Biochemist: The target is a bacterial pleckstrin homology domain-containing protein from Geodermatophilaceae, with this sequence: MATVTTTPRTLTVSLSRGERVLGLLRDLEVPRSAVRSVEVLPDGLAATRGLRAPGLALPGRRKIGTWRGRGEKTLVSVRRGRPAVRVRLTGQRFDTLLLGVDDPAGVAGALAPAR

The binder is a nanobody, starting from this sequence: ELQLVESGGGLVQAGGSLTVSCAASGFTLSKYVSGWSRQAPGKERELVAGINFRGNTYYADTVKGRFTISRDNAKNTLYLQMNSLKPEDTAMYYCARFFYYDTDDNPYDYWGQGTQVTVSG

Backbone model:
């Protein structure tokens, strides 16, 4: 399962061995300033509709990999029945991160603009 | 025609060992991420082990240290060596190619018909 950690300057995505091996992915670090938006989705798997990937798909259960659609590139790791965070980025290798994480609300709170 | 044919299943005593194999035809197995899943009666299919282009391997926690995935590129065949088998390993074992190029409207997943492994004890 992916882990998202943040500092004031960076967002780091740490991937499990399964995600790296099966999804042909690496851990990722992006500047926090590249984050355009973050949202919690109740069904991460459903959010992959309309995307294509050279990666792992078990039909109806999980998707992992680099997924493309609508001219965008999305890093995907999601499972059936699990919520996810969707993080939109500017100027990065991926335009969007779609990640099933242990605490989606906590990640979304950490990435929200300061009040 | 693309095919994955599993074989080598059978009945084995708890604590025993068994190797299942998967012969691929119609494509080069080593150019894909591939692996094994299993489905026990009344359970959902679970991913057991995988292997990618570079030969890096992944194992589910339930089988790590007991199962070994390997690929013979000359024979275009995928193997799963299962040691220290437990009754909870009883399942239909499926070989799979994990890449596809379609949307959710027509997801494209190759897997075989499966080979039964039954662990008594």
């Amino acid at each position: 399962m992916a882990t998202v950690t943040t500092t004031p300057r960076t967002l780091t995505v740490s991937l499990s061995r399964g995600e790296r091996v099966l999804g042909l992915l690496r851990d990722l670090e992006v500047p926090r300033s590249a984050v355009r938006s973050v949202e919690v989705l109740p069904d991460g798997l459903a959010a992959t509709r309309g995307l294509r990937a050279p990666g792992l798909a078990l039909p109806g259960r999980r998707k992992i990999g680099t997924w493309r659609g609508r001219g965008e590139k999305t890093l995907v790791s999601v499972r059936r029945g699990r919520p996810a965070v969707r993080v939109r980025l500017t100027g990065q290798r991926f335009d969007t991160l779609l990640l099933g994480v242990d605490d989606p609300a906590g990640v979304a709170g950490a990435l929200a603009p300061a009040r | 025609e693309l095919q994955l044919v599993e074989s080598g299943g059978g009945l084995v005593q708890a604590g025993g060992s068994l190797t299942v194999s998967c012969a691929a035809s119609g494509f080069t197995l080593s150019k894909y991420v591939s692996g094994w899943s299993r489905q026990a009666p009344g359970k959902e299919r679970e991913l057991v082990a995988g292997i990618n282009f570079r030969g890096n391997t992944y194992y589910a926690d339930t089988v790590k240290g007991r199962f070994t995935i390997s690929r013979d590129n000359a024979k275009n065949t995928l193997y799963l060596q299962m040691n220290s088998l437990k009754p909870e390993d009883t399942a239909m074992y499926y070989c799979a190619r994990f890449f596809y190029y379609d949307t959710d409207d027509n997801p494209y997943d190759y897997w075989g018909q499966g080979t039964q492994v039954t662990v008594s004890g």

How does it sit on the target?

Structural biologist: These structures and binding effects are all model predictions, so experiments might show something different. Numbering is sequential along each chain, with no antibody scheme.

The binder's V33 in CDR1, framework L47, and N52, F53, N56 and Y58 in CDR2 gather around a hydrophobic target patch: helical V21 and L22, and loop residue L24. In CDR3, F98 and F99 reach the target strand running from P54 to L58. Framework E44 forms a salt bridge with target R80.

Biochemist: What does the binder swap V33→L do in CDR1?

Structural biologist: Predicted binding is improved, and this mutant becomes the current lead. Valine touches target L22 and L24, whereas leucine spans L22 and L56, so its extra reach may help it bridge helix and strand. The pose also shifts, bringing binder F99 against target R52, and binder Y100 against target L24 and P54.

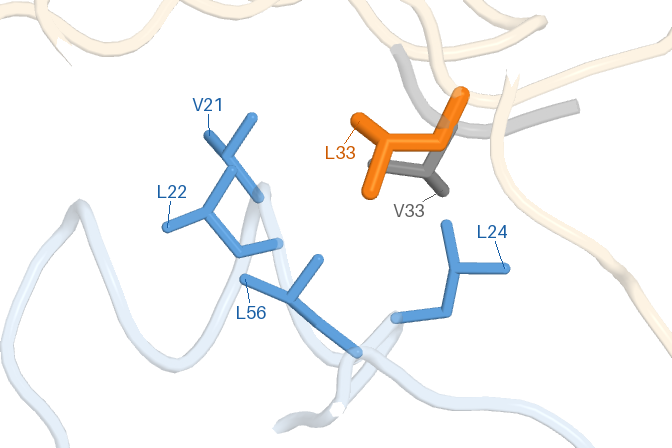
V33→L near target V21, L22, L24 and L56, with the old side chain gray, the new one orange and target residues blue. Throughout, dashed lines are the polar contacts of just the one model drawn; the discussion ignores those that don't recur across predictions.

Biochemist: And Y58→L, in CDR2?

Structural biologist: That sharply reduces predicted binding. Tyrosine lies against G18, V21 and L22 on the target helix, while the mutant has no reliable pose. A flat ring probably suits the surface beside a glycine better than branched leucine does.

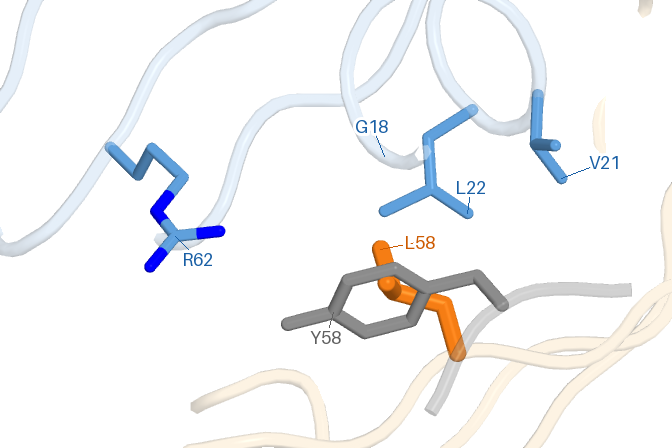
Y58→L beside target G18, V21, L22 and R62.

Biochemist: What about N52→P in the same loop?

Structural biologist: Predicted binding is greatly reduced. Asparagine hydrogen-bonds to the backbone of target V21 and rests against V21 and L24. Proline cannot donate that bond and may distort the loop, though the mutant's placement is too uncertain to tell.

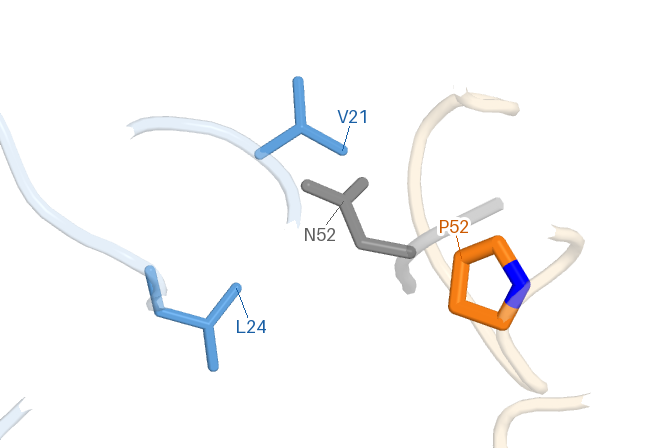
N52→P with target V21 and L24.

Biochemist: How does Y100→F in CDR3 fare?

Structural biologist: It brings a large reduction in predicted binding. Tyrosine contacts target L24 and P54, and with phenylalanine no dependable pose emerges. Only a hydroxyl is removed, and it has no evident bond to the target in the current lead, so the contacts don't explain this.

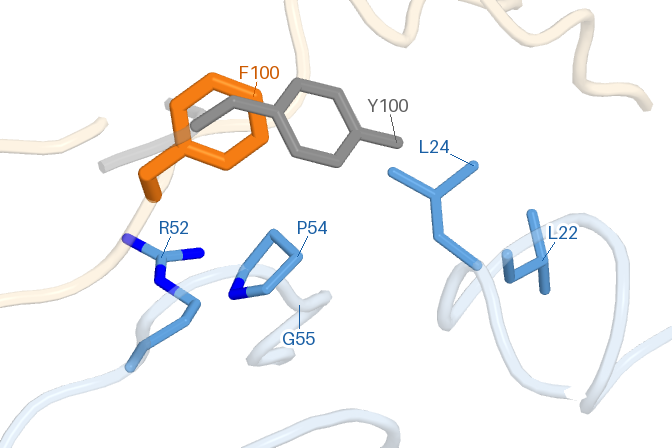
Y100→F overlaid on the earlier pose, with target L22, L24, R52, P54 and G55.

Biochemist: Back in CDR2, what happens with Y58→R?

Structural biologist: Predicted binding is strongly reduced, and the complex cannot be modelled with confidence. Flexible, charged arginine is presumably a poor substitute for a ring over the nonpolar target residues G18, V21 and L22.

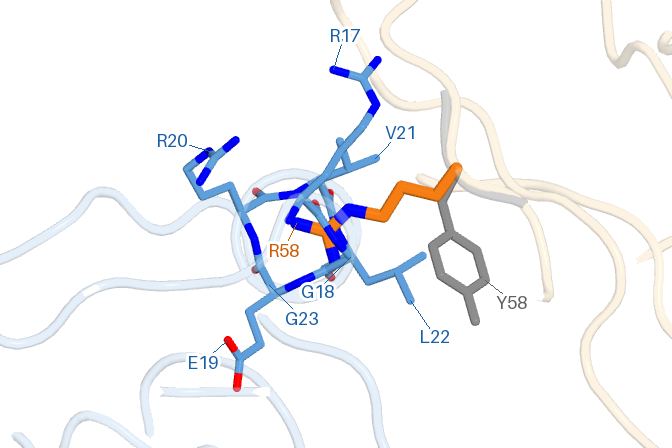
Y58→R overlaid on the earlier pose, with target R17 through G23.

Biochemist: And Y100→G in CDR3?

Structural biologist: Predicted binding is essentially unchanged, so the current lead keeps tyrosine. Glycine gives up the contacts with target L24 and P54, but binder F99 picks up P54, which may compensate. Since the whole side chain can go, the phenylalanine result cannot simply mean that the hydroxyl is essential.

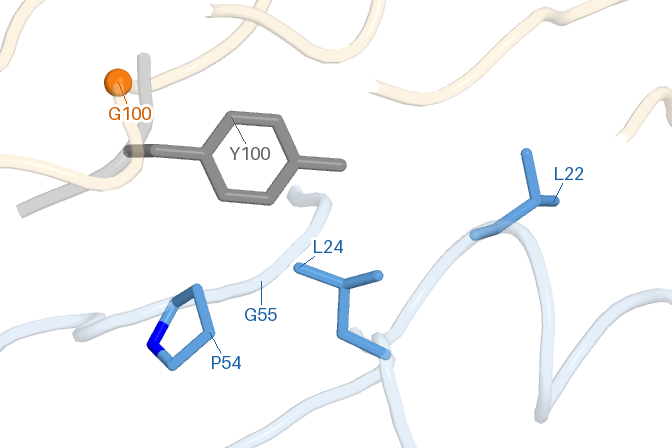
Y100→G near target L22, L24, P54 and G55.

Biochemist: What comes of N56→G in CDR2?

Structural biologist: This improves predicted binding, and G56 joins L33 in the current lead. Asparagine rests on target V21, while glycine only grazes R17 and V21. With no added packing to explain the gain, glycine may be letting the loop turn more comfortably beside the helix.

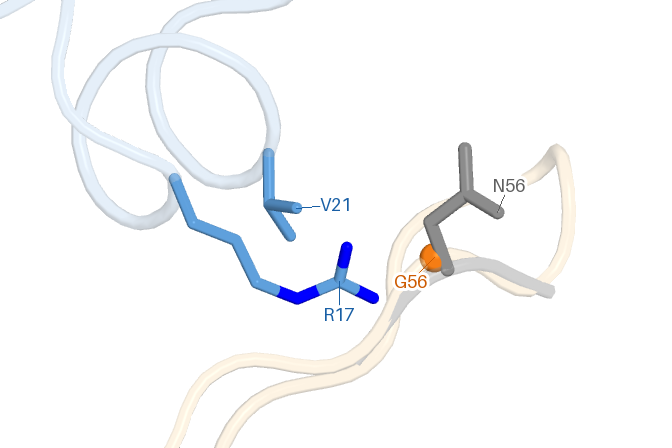
N56→G beside target R17 and V21.

Biochemist: Suppose N52→H in CDR2 comes with F99→G and D102→G in CDR3.

Structural biologist: Together they reduce predicted binding substantially. Histidine keeps target L24 but loses the hydrogen bond and packing with V21, and binder F53 leaves L24. Both glycines retain backbone bonds to target R52, though D102's salt bridge to it disappears. Binder D104 gains a salt bridge to target K63, and binder R54 no longer sits near the like-charged target R26, but these apparently don't suffice. No single swap can be blamed.

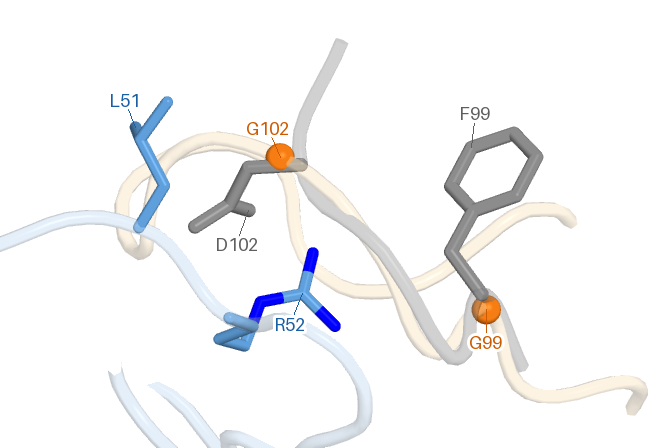
D102→G and F99→G with target L51 and R52.

Biochemist: What about T57→V in CDR2, with F98→D and F99→M in CDR3?

Structural biologist: Predicted binding is again greatly reduced. Positions 57 and 99 keep their backbone hydrogen bonds to target R17 and R52, respectively. But F98 leans on target L56, and aspartate finds no lasting contact. Putting a charge by that hydrophobic strand is a plausible cause, although the swap isn't isolated.

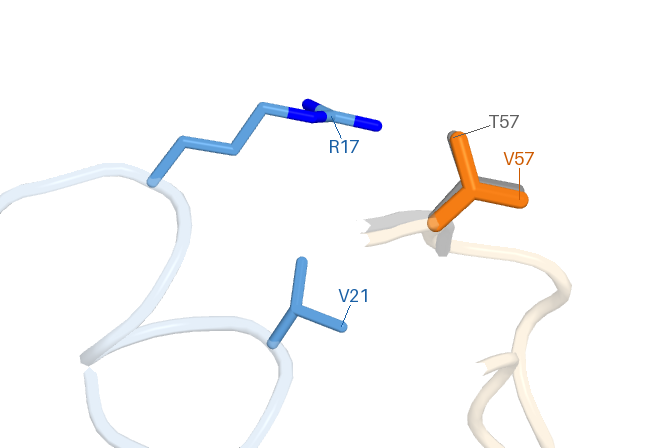
T57→V near target R17 and V21.

Biochemist: And N52→F alone in CDR2?

Structural biologist: The reduction in predicted binding is large, and no trustworthy pose results. Phenylalanine is bulky and cannot replace asparagine's hydrogen bond to target V21. Alongside proline and histidine, it suggests that this spot needs a compact donor despite its hydrophobic surroundings.

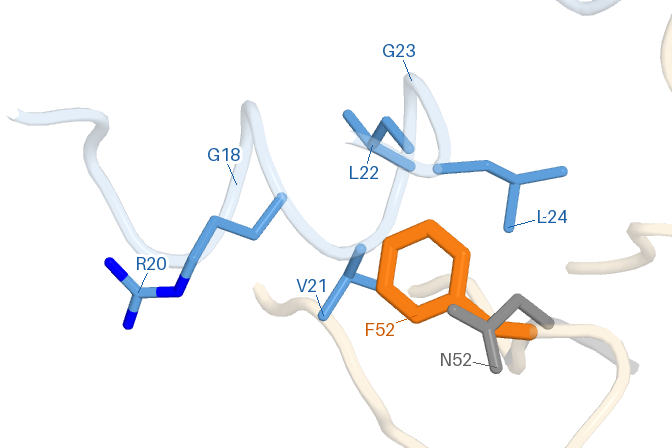
N52→F overlaid on the earlier pose, with target residues including V21, L22 and L24.

Biochemist: How does Y58→L behave now that G56 is present?

Structural biologist: Predicted binding is severely reduced here too. Tyrosine covers target G18 and L22 in the current lead, and leucine again leaves the pose unresolved. The nearby glycine doesn't appear to relax the preference for a ring.

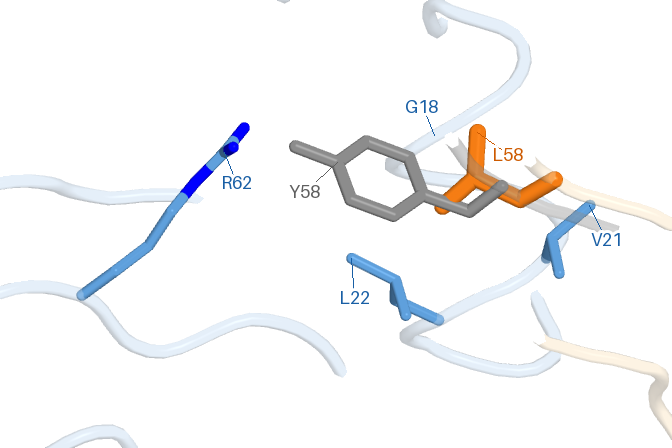
Y58→L with target G18, V21, L22 and R62.

Biochemist: What of L33→Y in CDR1, plus Y100→F and Y101→F in CDR3?

Structural biologist: That mutant shows much reduced predicted binding and cannot be placed reliably. In the current lead, L33 meets target L22 and L56, Y100 touches L24 and P54 and pairs backbones with G55, and Y101 covers A53 and P54. Tyrosine may crowd position 33, and Y100→F is unfavorable alone in an earlier design, but their shares here are unknown.

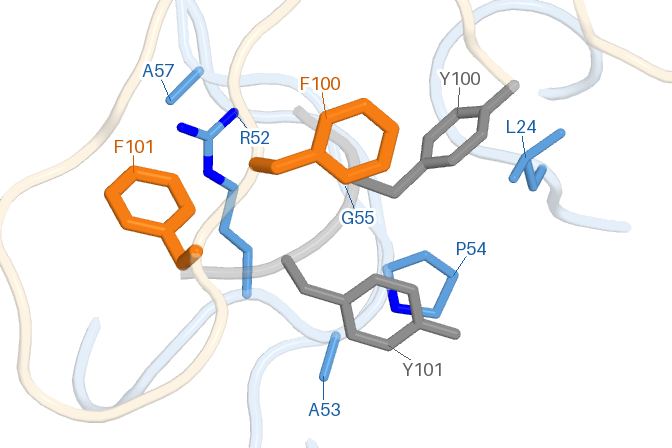
Y100→F and Y101→F overlaid on the earlier pose, with target residues including L24, A53, P54 and G55.

Biochemist: And F53→A, T57→W and Y58→Q, all in CDR2?

Structural biologist: Predicted binding is reduced by a wide margin. Alanine loses F53's contact with target L24. Tryptophan keeps the backbone bond to target R17 and adds packing there, while glutamine touches G18, V21 and L22. Farther off, binder F99 and Y100 lose their backbone bonds to target R52 and G55, so the combination seems to unsettle CDR3 as well.

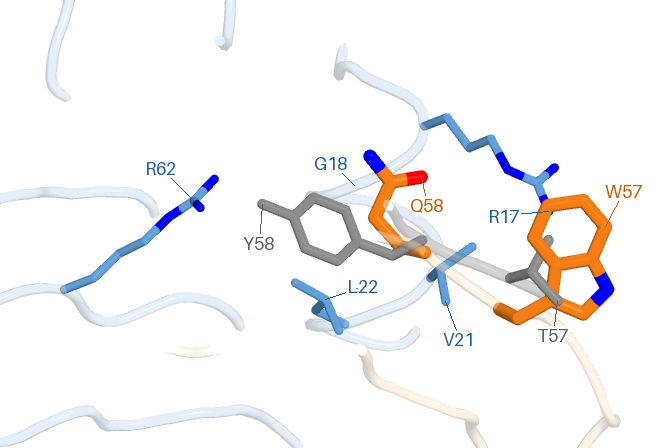
Y58→Q and T57→W beside target R17, G18, V21, L22 and R62.

Biochemist: What does L33→V do in CDR1?

Structural biologist: Restoring valine reduces predicted binding, so leucine stays. Valine holds target L22 but not L56. As the pose shifts, binder L47 leaves target L22, and CDR3 loses the bonds from F99 to target R52 and from Y100 to G55. Leucine's reach probably helps seat the wider interface.

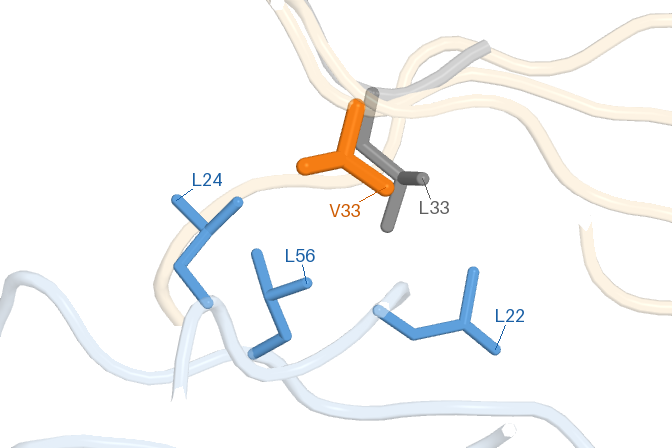
L33→V near target L22, L24 and L56.

Biochemist: How about F53→M in CDR2, with F99→Y and D102→G in CDR3?

Structural biologist: Predicted binding is greatly improved, and all three swaps enter the current lead. Methionine keeps the contact with target L24, and Y99 the backbone bond to R52. Glycine sheds aspartate's salt bridge to target R52 and its packing on L51 and R52, yet preserves the backbone pairing. Binder Y100 gains target L22 and L56, and Y101 adds a backbone bond to R52. CDR3 may be settling more closely, but no one swap earns the credit.

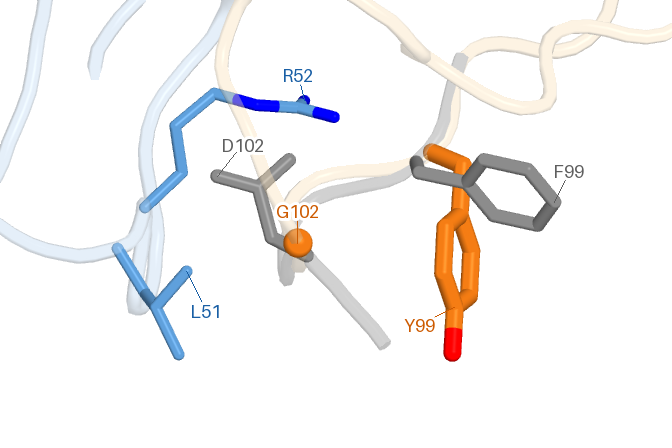
D102→G and F99→Y with target L51 and R52.

Biochemist: And G102→L in CDR3?

Structural biologist: That heavily reduces predicted binding, so glycine remains. Leucine touches target A53 but forfeits the backbone pairing with R52. Binder Y100 also loses target L22 and its bond to G55. New contacts, including a salt bridge from binder D109 to target R52, don't make up for it. Since aspartate and glycine both allow the pairing, leucine's nonpolar bulk may displace the loop.

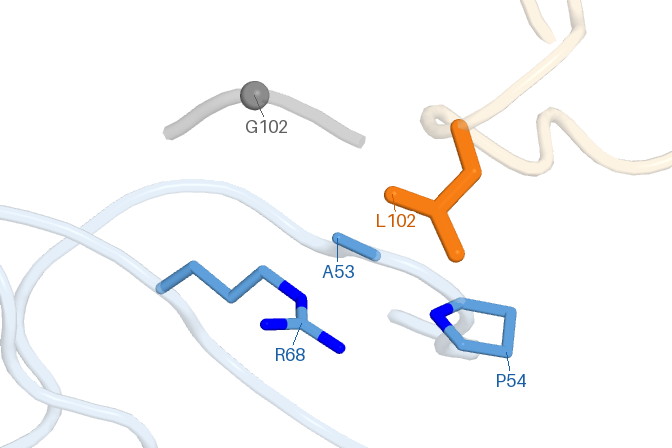
G102→L near target A53, P54 and R68, with the old binder overlaid on the new pose.

Biochemist: Which design ranks highest overall?

Structural biologist: The one carrying V33→L, F53→M, N56→G, F99→Y and D102→G, with a confidently modelled interface and greatly improved predicted binding over the start. Its sequence is: ELQLVESGGGLVQAGGSLTVSCAASGFTLSKYLSGWSRQAPGKERELVAGINMRGGTYYADTVKGRFTISRDNAKNTLYLQMNSLKPEDTAMYYCARFYYYGTDDNPYDYWGQGTQVTVSG

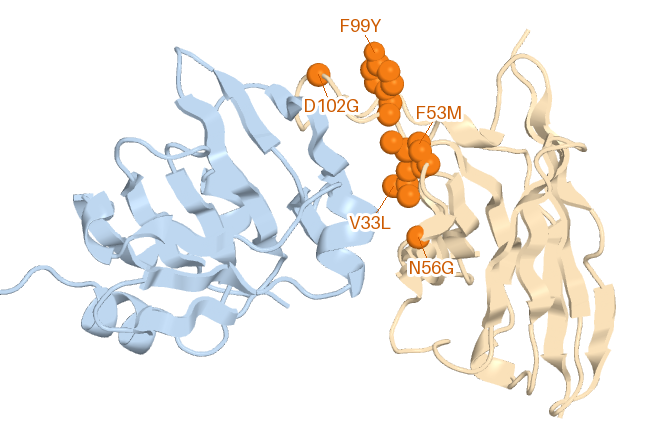
The whole final complex, with the target pale blue, the binder pale orange and side chains that differ from the start as orange spheres.

Biochemist: So what does this target want from a binder?

Structural biologist: The predictions favor hydrophobic cover for target L22, L24, L56 and L58. On the binder, that means leucine at 33 and tyrosine at 58, supported by L47, M53 and F98. They also favor asparagine at 52, bonding to the backbone of target V21, and glycine at 56.

CDR3 does best with its backbone bonded to target R52 and G55, as it is with tyrosines at 99 to 101 and glycine at 102, though Y99 and G102 are favored as a set with M53. Around this core, binder E44 forms salt bridges with target R61 and R80, and binder D104 with target K63.

The predictions argue against shortening binder position 33 to valine, and against proline or phenylalanine at 52, leucine or arginine at 58, phenylalanine at 100, leucine at 102 and, less certainly, aspartate at 98.